Target, the iron-sulfur cluster insertion protein ErpA from Actinomycetota: MITLTDTAAVKVKQLLEAEGATELALRVAVRPGGCSGFSYEMYFDGDVASDDQTLTFGDVRVVVDPASAQLLEGASLDYKDGLQDAGFAINNPNASRTCGCGNSFS

Starting binder, a nanobody: QLQLVESGGGLVQPGGSLRLSCAASGFNIEDYNMAWVRQPHGKGLEYIATIGLFSLNPYYSDSVKGRFTISRDNAKNTLYLQMNSLKPEDTAMYYCARLSIRHRYEIDYKGQGTQVTVSS

Co-folded model of the target and the binder:
Amino acid sequence: MITLTDTAAVKVKQLLEAEGATELALRVAVRPGGCSGFSYEMYFDGDVASDDQTLTFGDVRVVVDPASAQLLEGASLDYKDGLQDAGFAINNPNASRTCGCGNSFS
Amino acid sequence: QLQLVESGGGLVQPGGSLRLSCAASGFNIEDYNMAWVRQPHGKGLEYIATIGLFSLNPYYSDSVKGRFTISRDNAKNTLYLQMNSLKPEDTAMYYCARLSIRHRYEIDYKGQGTQVTVSS
């Protein structure tokens, strides 16, 4: 399964609370495309299918469709607050390589 | 108090380049999905480029893919659109937009726009 680091979970909760949207889940998906054949998508989603993998980290729900769950096994989502490039980063042990932006893998 | 102010538009010859800027105030652009949309005269809005709050997967419409690049500078709270190899069909009003967290393709706020005209 995918995991969220504590910093990632806190940041996601802060974003949802700021918009009063705490009922939404974070959807994490892997889709064909990008420079390395697969790309990550992440967005907030209120529509959860019965076959979605549903996980909880702190007060944050994470949902993953069955196909994406296989490709995200053992992956982690982190939040880094670097001075130039604060942002989310994904570490995926299933990837044999990633492109330079970190948004694609094969 | 929220503002999005576009700049950098103008008249350019076919094949030329422009860089649009969008200065945001009242919120941090790193916390939202941001987009450039355009509206040719007398036509509807076209989403041409988006950059997600996760910065993992910028989207480009087929009409601009390979020619336009969306980026942002979180320290300056500014969104950019680098437009290369401009064509007459790129002539439009260009808007910077903040997208809804609830409905990821709906616009929450849109600027007043900057005109881009590509003509010989």

The site on ErpA combines a helix bearing Lys11, Leu15 and Glu19, the loop after it, and strands that present nonpolar and aromatic residues such as Leu26, Tyr40, Met42, Phe44 and Phe88. At the start, the binder's Asp31 and Tyr32 meet the helix, its Arg102 meets the loop, and its Phe54 lies against the strands. Residues are numbered sequentially along each chain, without an antibody scheme.

All structures and binding changes here come from a model's predictions, not from laboratory measurements. Each trial makes replacements in the template, the best design so far, and is compared with it.

What does R102Y do to the starting design? It is predicted to destabilize the complex greatly. The binder's Arg102 forms a salt bridge with target Glu23, hydrogen-bonds to the backbone of Gly20 and rests against Ala21. With tyrosine, the binder cannot be placed reliably, so its new contacts are unknown. Losing a positive charge suited to this acidic loop is a plausible cause. The template stays.

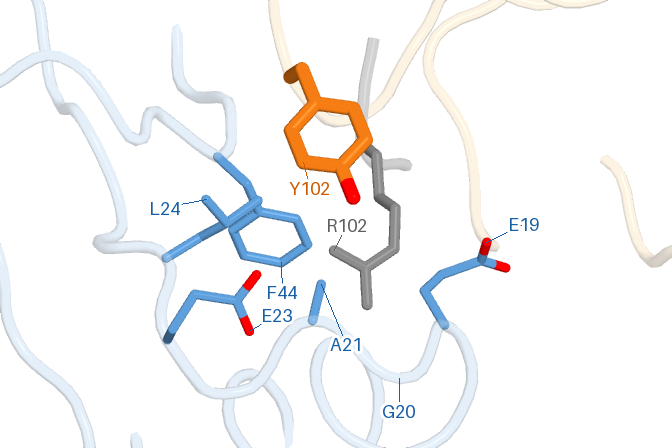
R102Y, with the old side chain gray, the new one orange and target residues blue, including Gly20, Ala21 and Glu23. Only one of the repeated predictions is pictured each time, with dashes for its possible hydrogen bonds; the text follows the consensus of the predictions, so the two can differ.

How do F54V, R98H and R102S fare together? Predicted affinity falls steeply, and none is kept. In the template, Phe54 nestles among target Leu26, Met42, Phe44 and Phe88, Arg98 grazes target Glu19, and Arg102 holds the loop. Valine offers less nonpolar surface and serine has no charge, but no dependable structure emerges, and the blame cannot be divided.

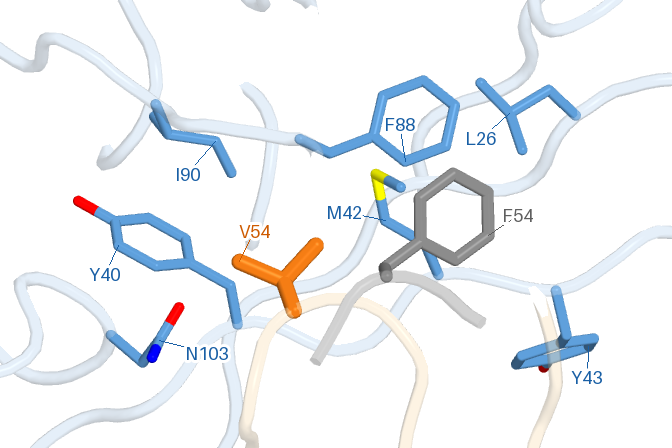
F54V, with target residues including Leu26, Met42 and Phe88.

What follows from L56G? Predicted binding is improved, and Gly56 enters the template. The binder's Leu56 only brushes target Gly102 and Asn103, and glycine is just as marginal beside Cys101 and Asn103. These contacts do not explain the gain, though glycine's backbone freedom may help the binder loop settle.

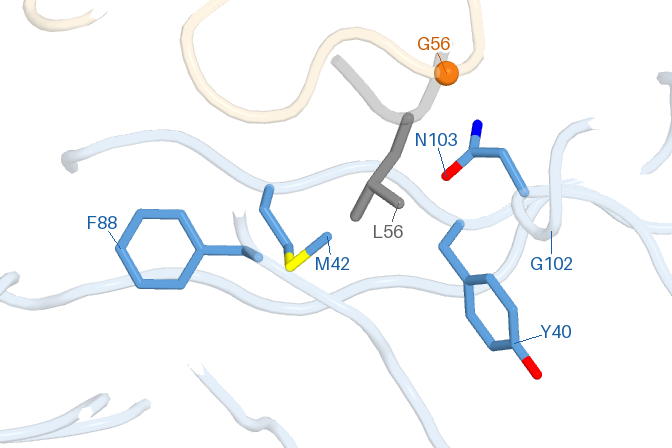
L56G, with target residues including Gly102 and Asn103.

What is the effect of combining Y32K, N57H and R102Q? The design is far inferior by the score and is set aside. All three original residues touch ErpA: Tyr32 hydrogen-bonds to target Glu19, Asn57 lies against target Asn103, and Arg102 pairs with target Glu23. Glutamine cannot form that salt bridge, which may contribute, but the variant's placement is too uncertain to show which loss matters.

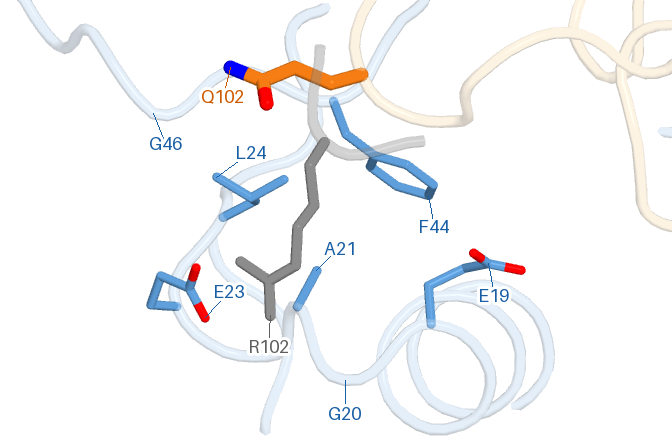
R102Q, with target residues including Glu19, Gly20, Ala21 and Glu23.

How does the complex respond to S55L? Predicted affinity rises sharply, and Leu55 is carried forward. The binder's Ser55 makes no lasting contact, whereas leucine reaches target Tyr40, Met42, Phe88 and Asn103. It probably extends the hydrophobic contact begun by its neighbour Phe54, covering surface that a small polar side chain leaves open.

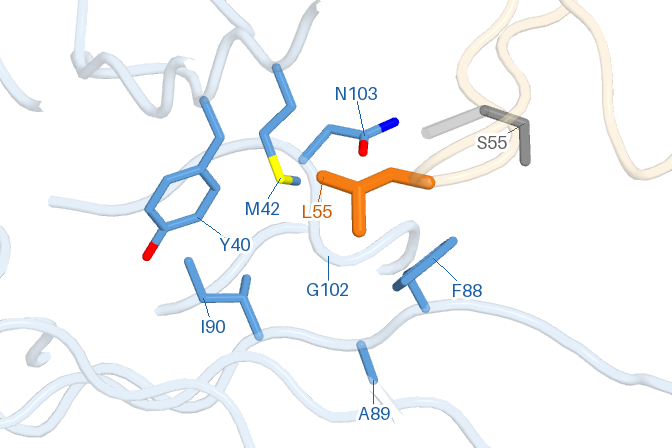
S55L, with target residues including Tyr40, Met42, Phe88 and Asn103.

What happens with N33D? Predicted binding is essentially unchanged, and the template keeps Asn33. Neither asparagine nor aspartate engages the target consistently, so the added charge seems to have little to attract or repel.

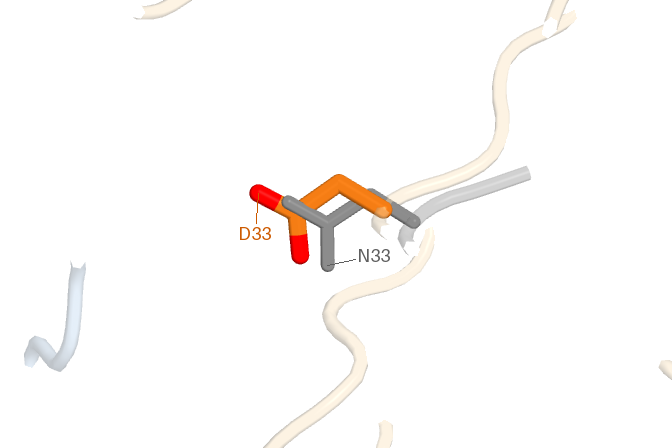
N33D, with no target residue near enough to be drawn.

Where do F54I, L55K and R104K lead? Predicted binding is greatly reduced, so the template stands. The binder shifts on the target. Its Ile54 touches target Tyr40, Met42 and Ile90, giving up Leu26, Phe44 and Phe88. Its Lys55 leaves target Tyr40 and Met42 for a salt bridge with Asp85, and its Lys104 stays on target Tyr43 but lacks the salt bridge to Glu41 that arginine makes in this template. New hydrogen bonds to the target backbone appear, yet they apparently do not make up for the disturbed hydrophobic fit. No single replacement can be held responsible.

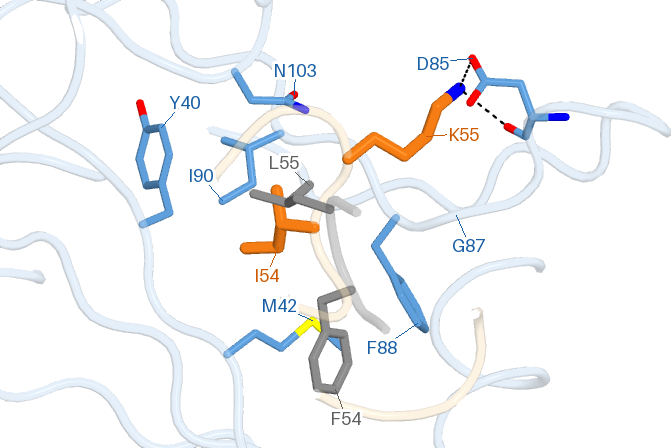
L55K and F54I, with target residues including Tyr40, Met42, Asp85 and Phe88.

What comes of R98E? Predicted affinity decreases, and arginine stays. In the current template, Arg98 forms a salt bridge with target Glu19, while glutamate finds no regular partner. Reversing the charge probably costs that attraction, and an added contact between binder Leu55 and target Ile90 does not offset it.

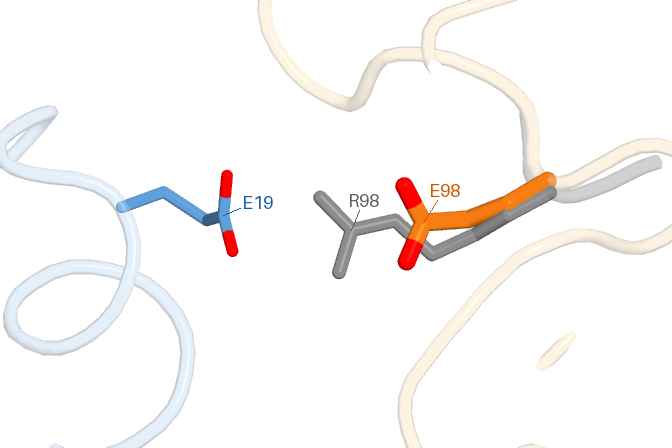
R98E, with target Glu19.

How does I101H compare with the template? The two are about level by the score, and Ile101 is retained. Isoleucine lies against target Glu19 and Phe44. Histidine keeps both contacts, adds target Leu15 with a hydrogen bond to its backbone, and bonds through its own backbone to Glu19. Meanwhile binder Tyr32 loses its hold on Glu19, so gains and losses may cancel.

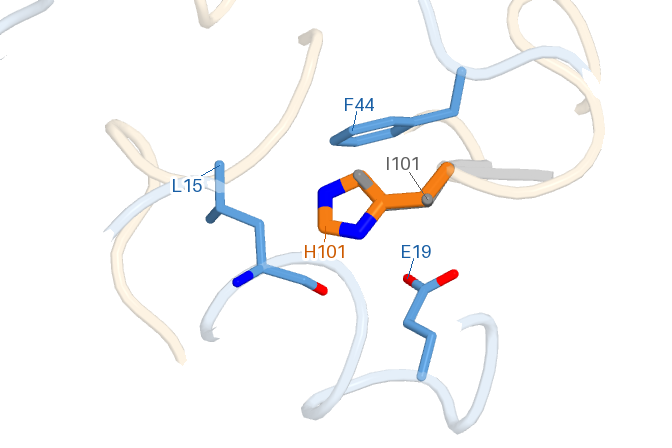
I101H, with target Leu15, Glu19 and Phe44.

What do F54M, R102Y and R104Y do as a set? They are predicted to destabilize the complex strongly and are dropped. The binder's Tyr102 touches target Ala21 and Leu24, and its Tyr104 touches target Tyr43, but the salt bridges to Glu23 and Glu41 are gone. The binder also moves: Met54 trades target Leu26 and Phe44 for Tyr40 and Ile90, Leu55 slides off target Tyr40 and Met42, and Arg98 parts from target Glu19. Both the lost charge pairs and the altered packing could contribute.

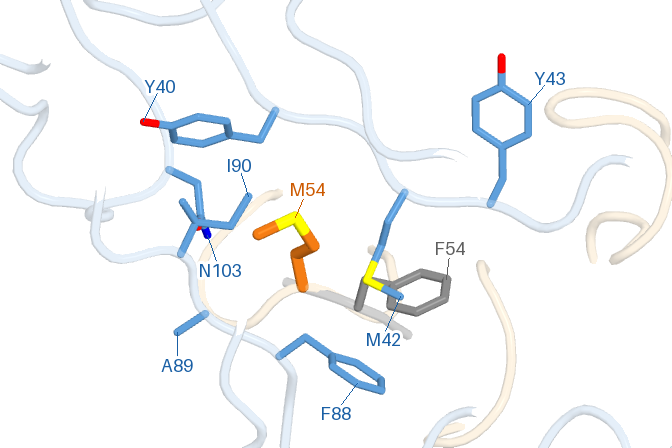
F54M, with target residues including Tyr40, Met42, Phe88 and Ile90.

How does a trial of N28S, L55V and G56L turn out? Predicted affinity falls a long way, leaving the template as it is. Binder position 28 stays clear of the target with either residue. The binder's Val55 keeps only target Asn103, losing Tyr40, Met42 and Phe88, which suggests that it is too short. Its Leu56 makes a backbone hydrogen bond to Asn103 but undoes an earlier favorable replacement, so it may share the cost. A new hydrogen bond from binder Glu30 to target Tyr79 does not rescue the design.

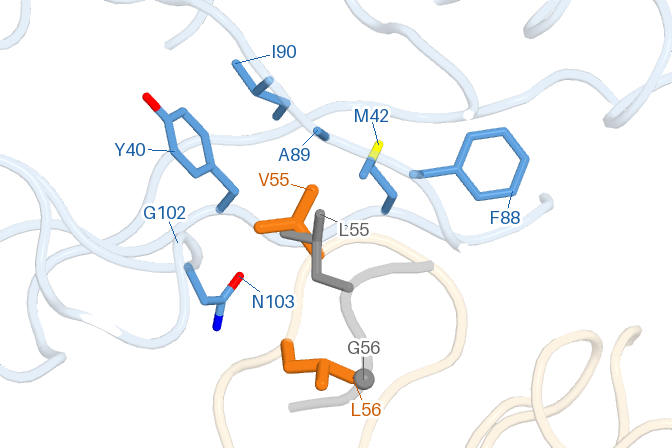
L55V and G56L, with target residues including Tyr40, Met42, Phe88 and Asn103.

What results from N33D, G52S and H103R? Predicted affinity increases, and all three join the template. The binder's Ser52 makes a glancing contact with target Met42, while positions 33 and 103 have no consistent partner before or after. The clearer gains are nearby: binder Leu55 reaches target Ala89, Arg102 hydrogen-bonds to the backbone of target Glu19, and Arg104 settles against target Glu41. The benefit may therefore come indirectly, through loop shape. N33D alone is neutral, which points toward the other replacements or the combination without singling one out.

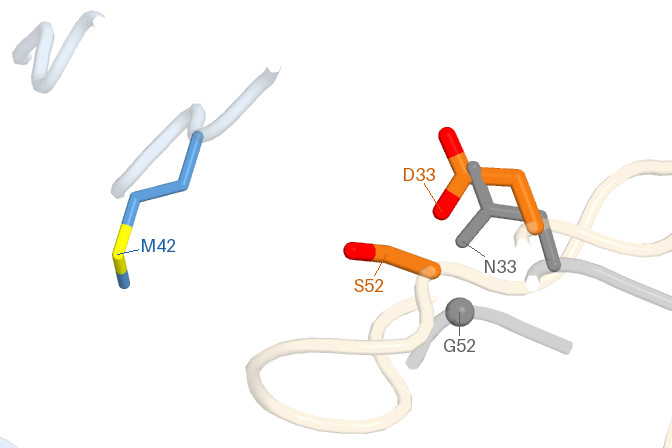
G52S and N33D, with target Met42.

How is binding affected by F54H, R98H and R104K? Predicted binding is much reduced, and none is adopted. The template's Phe54 sits in its nonpolar patch, and its Arg98 and Arg104 pair with target Glu19 and Glu41 respectively. Histidine is more polar than phenylalanine and, unlike arginine, mostly uncharged, so it may suit neither position. The variant yields no trustworthy arrangement against which to check this.

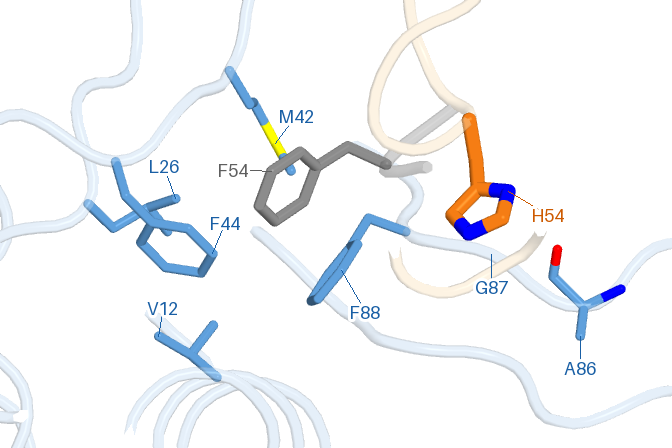
F54H, with target residues including Leu26, Met42, Phe44 and Phe88.

What about L55Y, R98F and I101K? This design is far inferior by the score, and the template holds. The binder's Tyr55 hydrogen-bonds to the backbone of target Tyr40 but loses leucine's contacts with Phe88 and Ala89. Its Phe98 gives up the salt bridge to target Glu19. Its Lys101 forms one instead and stays against target Phe44, while binder Tyr32 no longer rests on Glu19. The new polar bonds seem a poor exchange, though the individual effects cannot be separated.

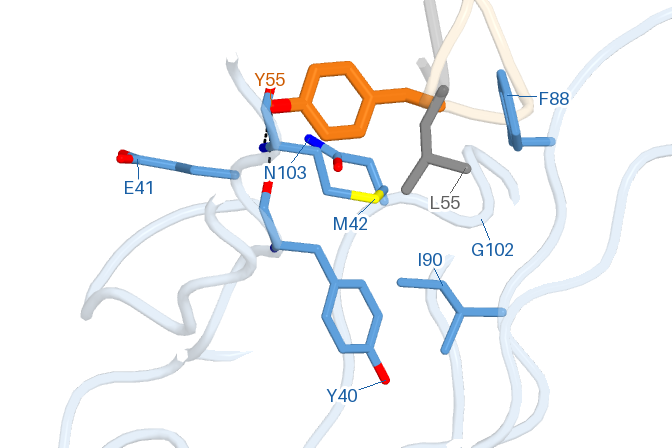
L55Y, with target residues including Tyr40, Met42, Phe88 and Asn103.

What does Y32E bring about? It is predicted to destabilize the complex, so tyrosine remains. The binder's Tyr32 lies against target Glu19 and hydrogen-bonds to it. Glutamate instead puts a negative charge close to Glu19, and the salt bridge from binder Arg98 disappears too. Repulsion together with the lost bonds is the likely explanation.

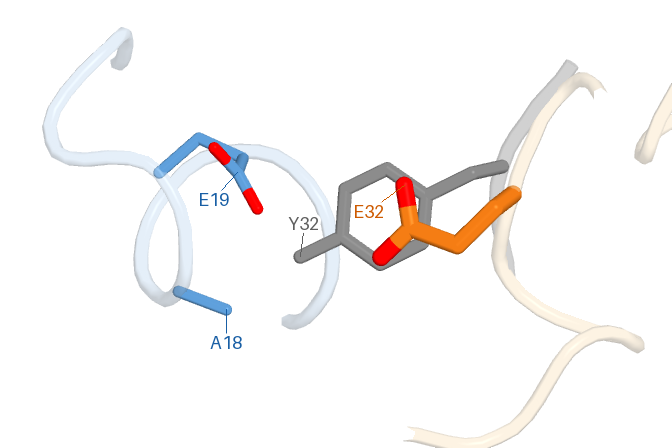
Y32E, with target Ala18 and Glu19.

How does R104D fare? Predicted affinity falls, and the template keeps Arg104. Arginine lies along target Glu41 and Tyr43 and forms a salt bridge with Glu41, whereas aspartate holds on to neither, probably because it is short and shares the glutamate's charge. Binder Arg102 also loses its hydrogen bonds to the backbone of target Glu19 and Gly20, suggesting that the disturbance spreads along the binder loop.

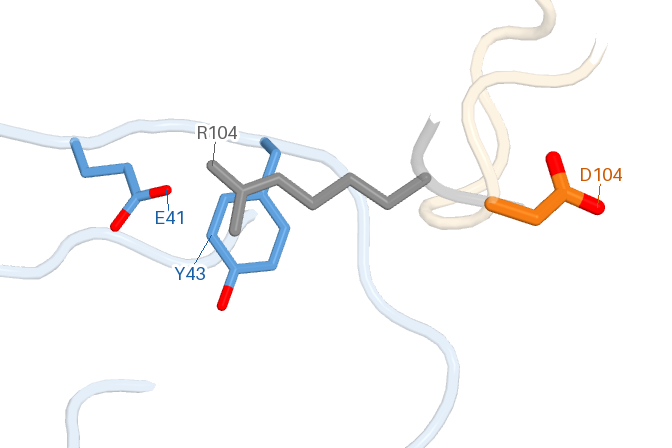
R104D, with target Glu41 and Tyr43.

The best design overall carries N33D, G52S, S55L, L56G and H103R. It is far superior to the start by the score, and its interface is predicted with confidence.

Final binder: QLQLVESGGGLVQPGGSLRLSCAASGFNIEDYDMAWVRQPHGKGLEYIATISLFLGNPYYSDSVKGRFTISRDNAKNTLYLQMNSLKPEDTAMYYCARLSIRRRYEIDYKGQGTQVTVSS

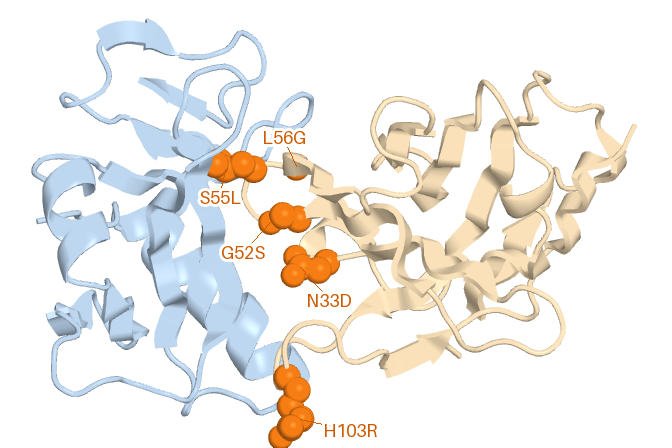
The whole final complex, with the target pale blue, the binder pale orange and side chains that differ from the start as orange spheres.

The predictions favor a binder that covers ErpA's nonpolar strand surface and pairs with the acidic residues around it. At the centre are binder Phe54, against target Leu26, Met42, Phe44 and Phe88, and binder Leu55, against target Tyr40, Met42 and Phe88. Leucine at 55 has the clearest support, since it gives a large predicted gain on its own. Every design that replaces Phe54 or Leu55 fares far worse, though always with other replacements present. Next to them, glycine is preferred to leucine at 56.

Around this centre, the predictions favor long, positive arginines at binder positions 98, 102 and 104, facing target Glu19, Glu23 and Glu41 respectively, and a hydrogen-bonding tyrosine at 32. Binder Asp31 pairs with target Lys11, although no trial tests it. Position 101 accepts isoleucine or histidine, and position 33 asparagine or aspartate. The predictions argue against acidic side chains at 32, 98 or 104, against removing the arginine at 102, and against trading the hydrophobic fit at 54 and 55 for extra polar bonds.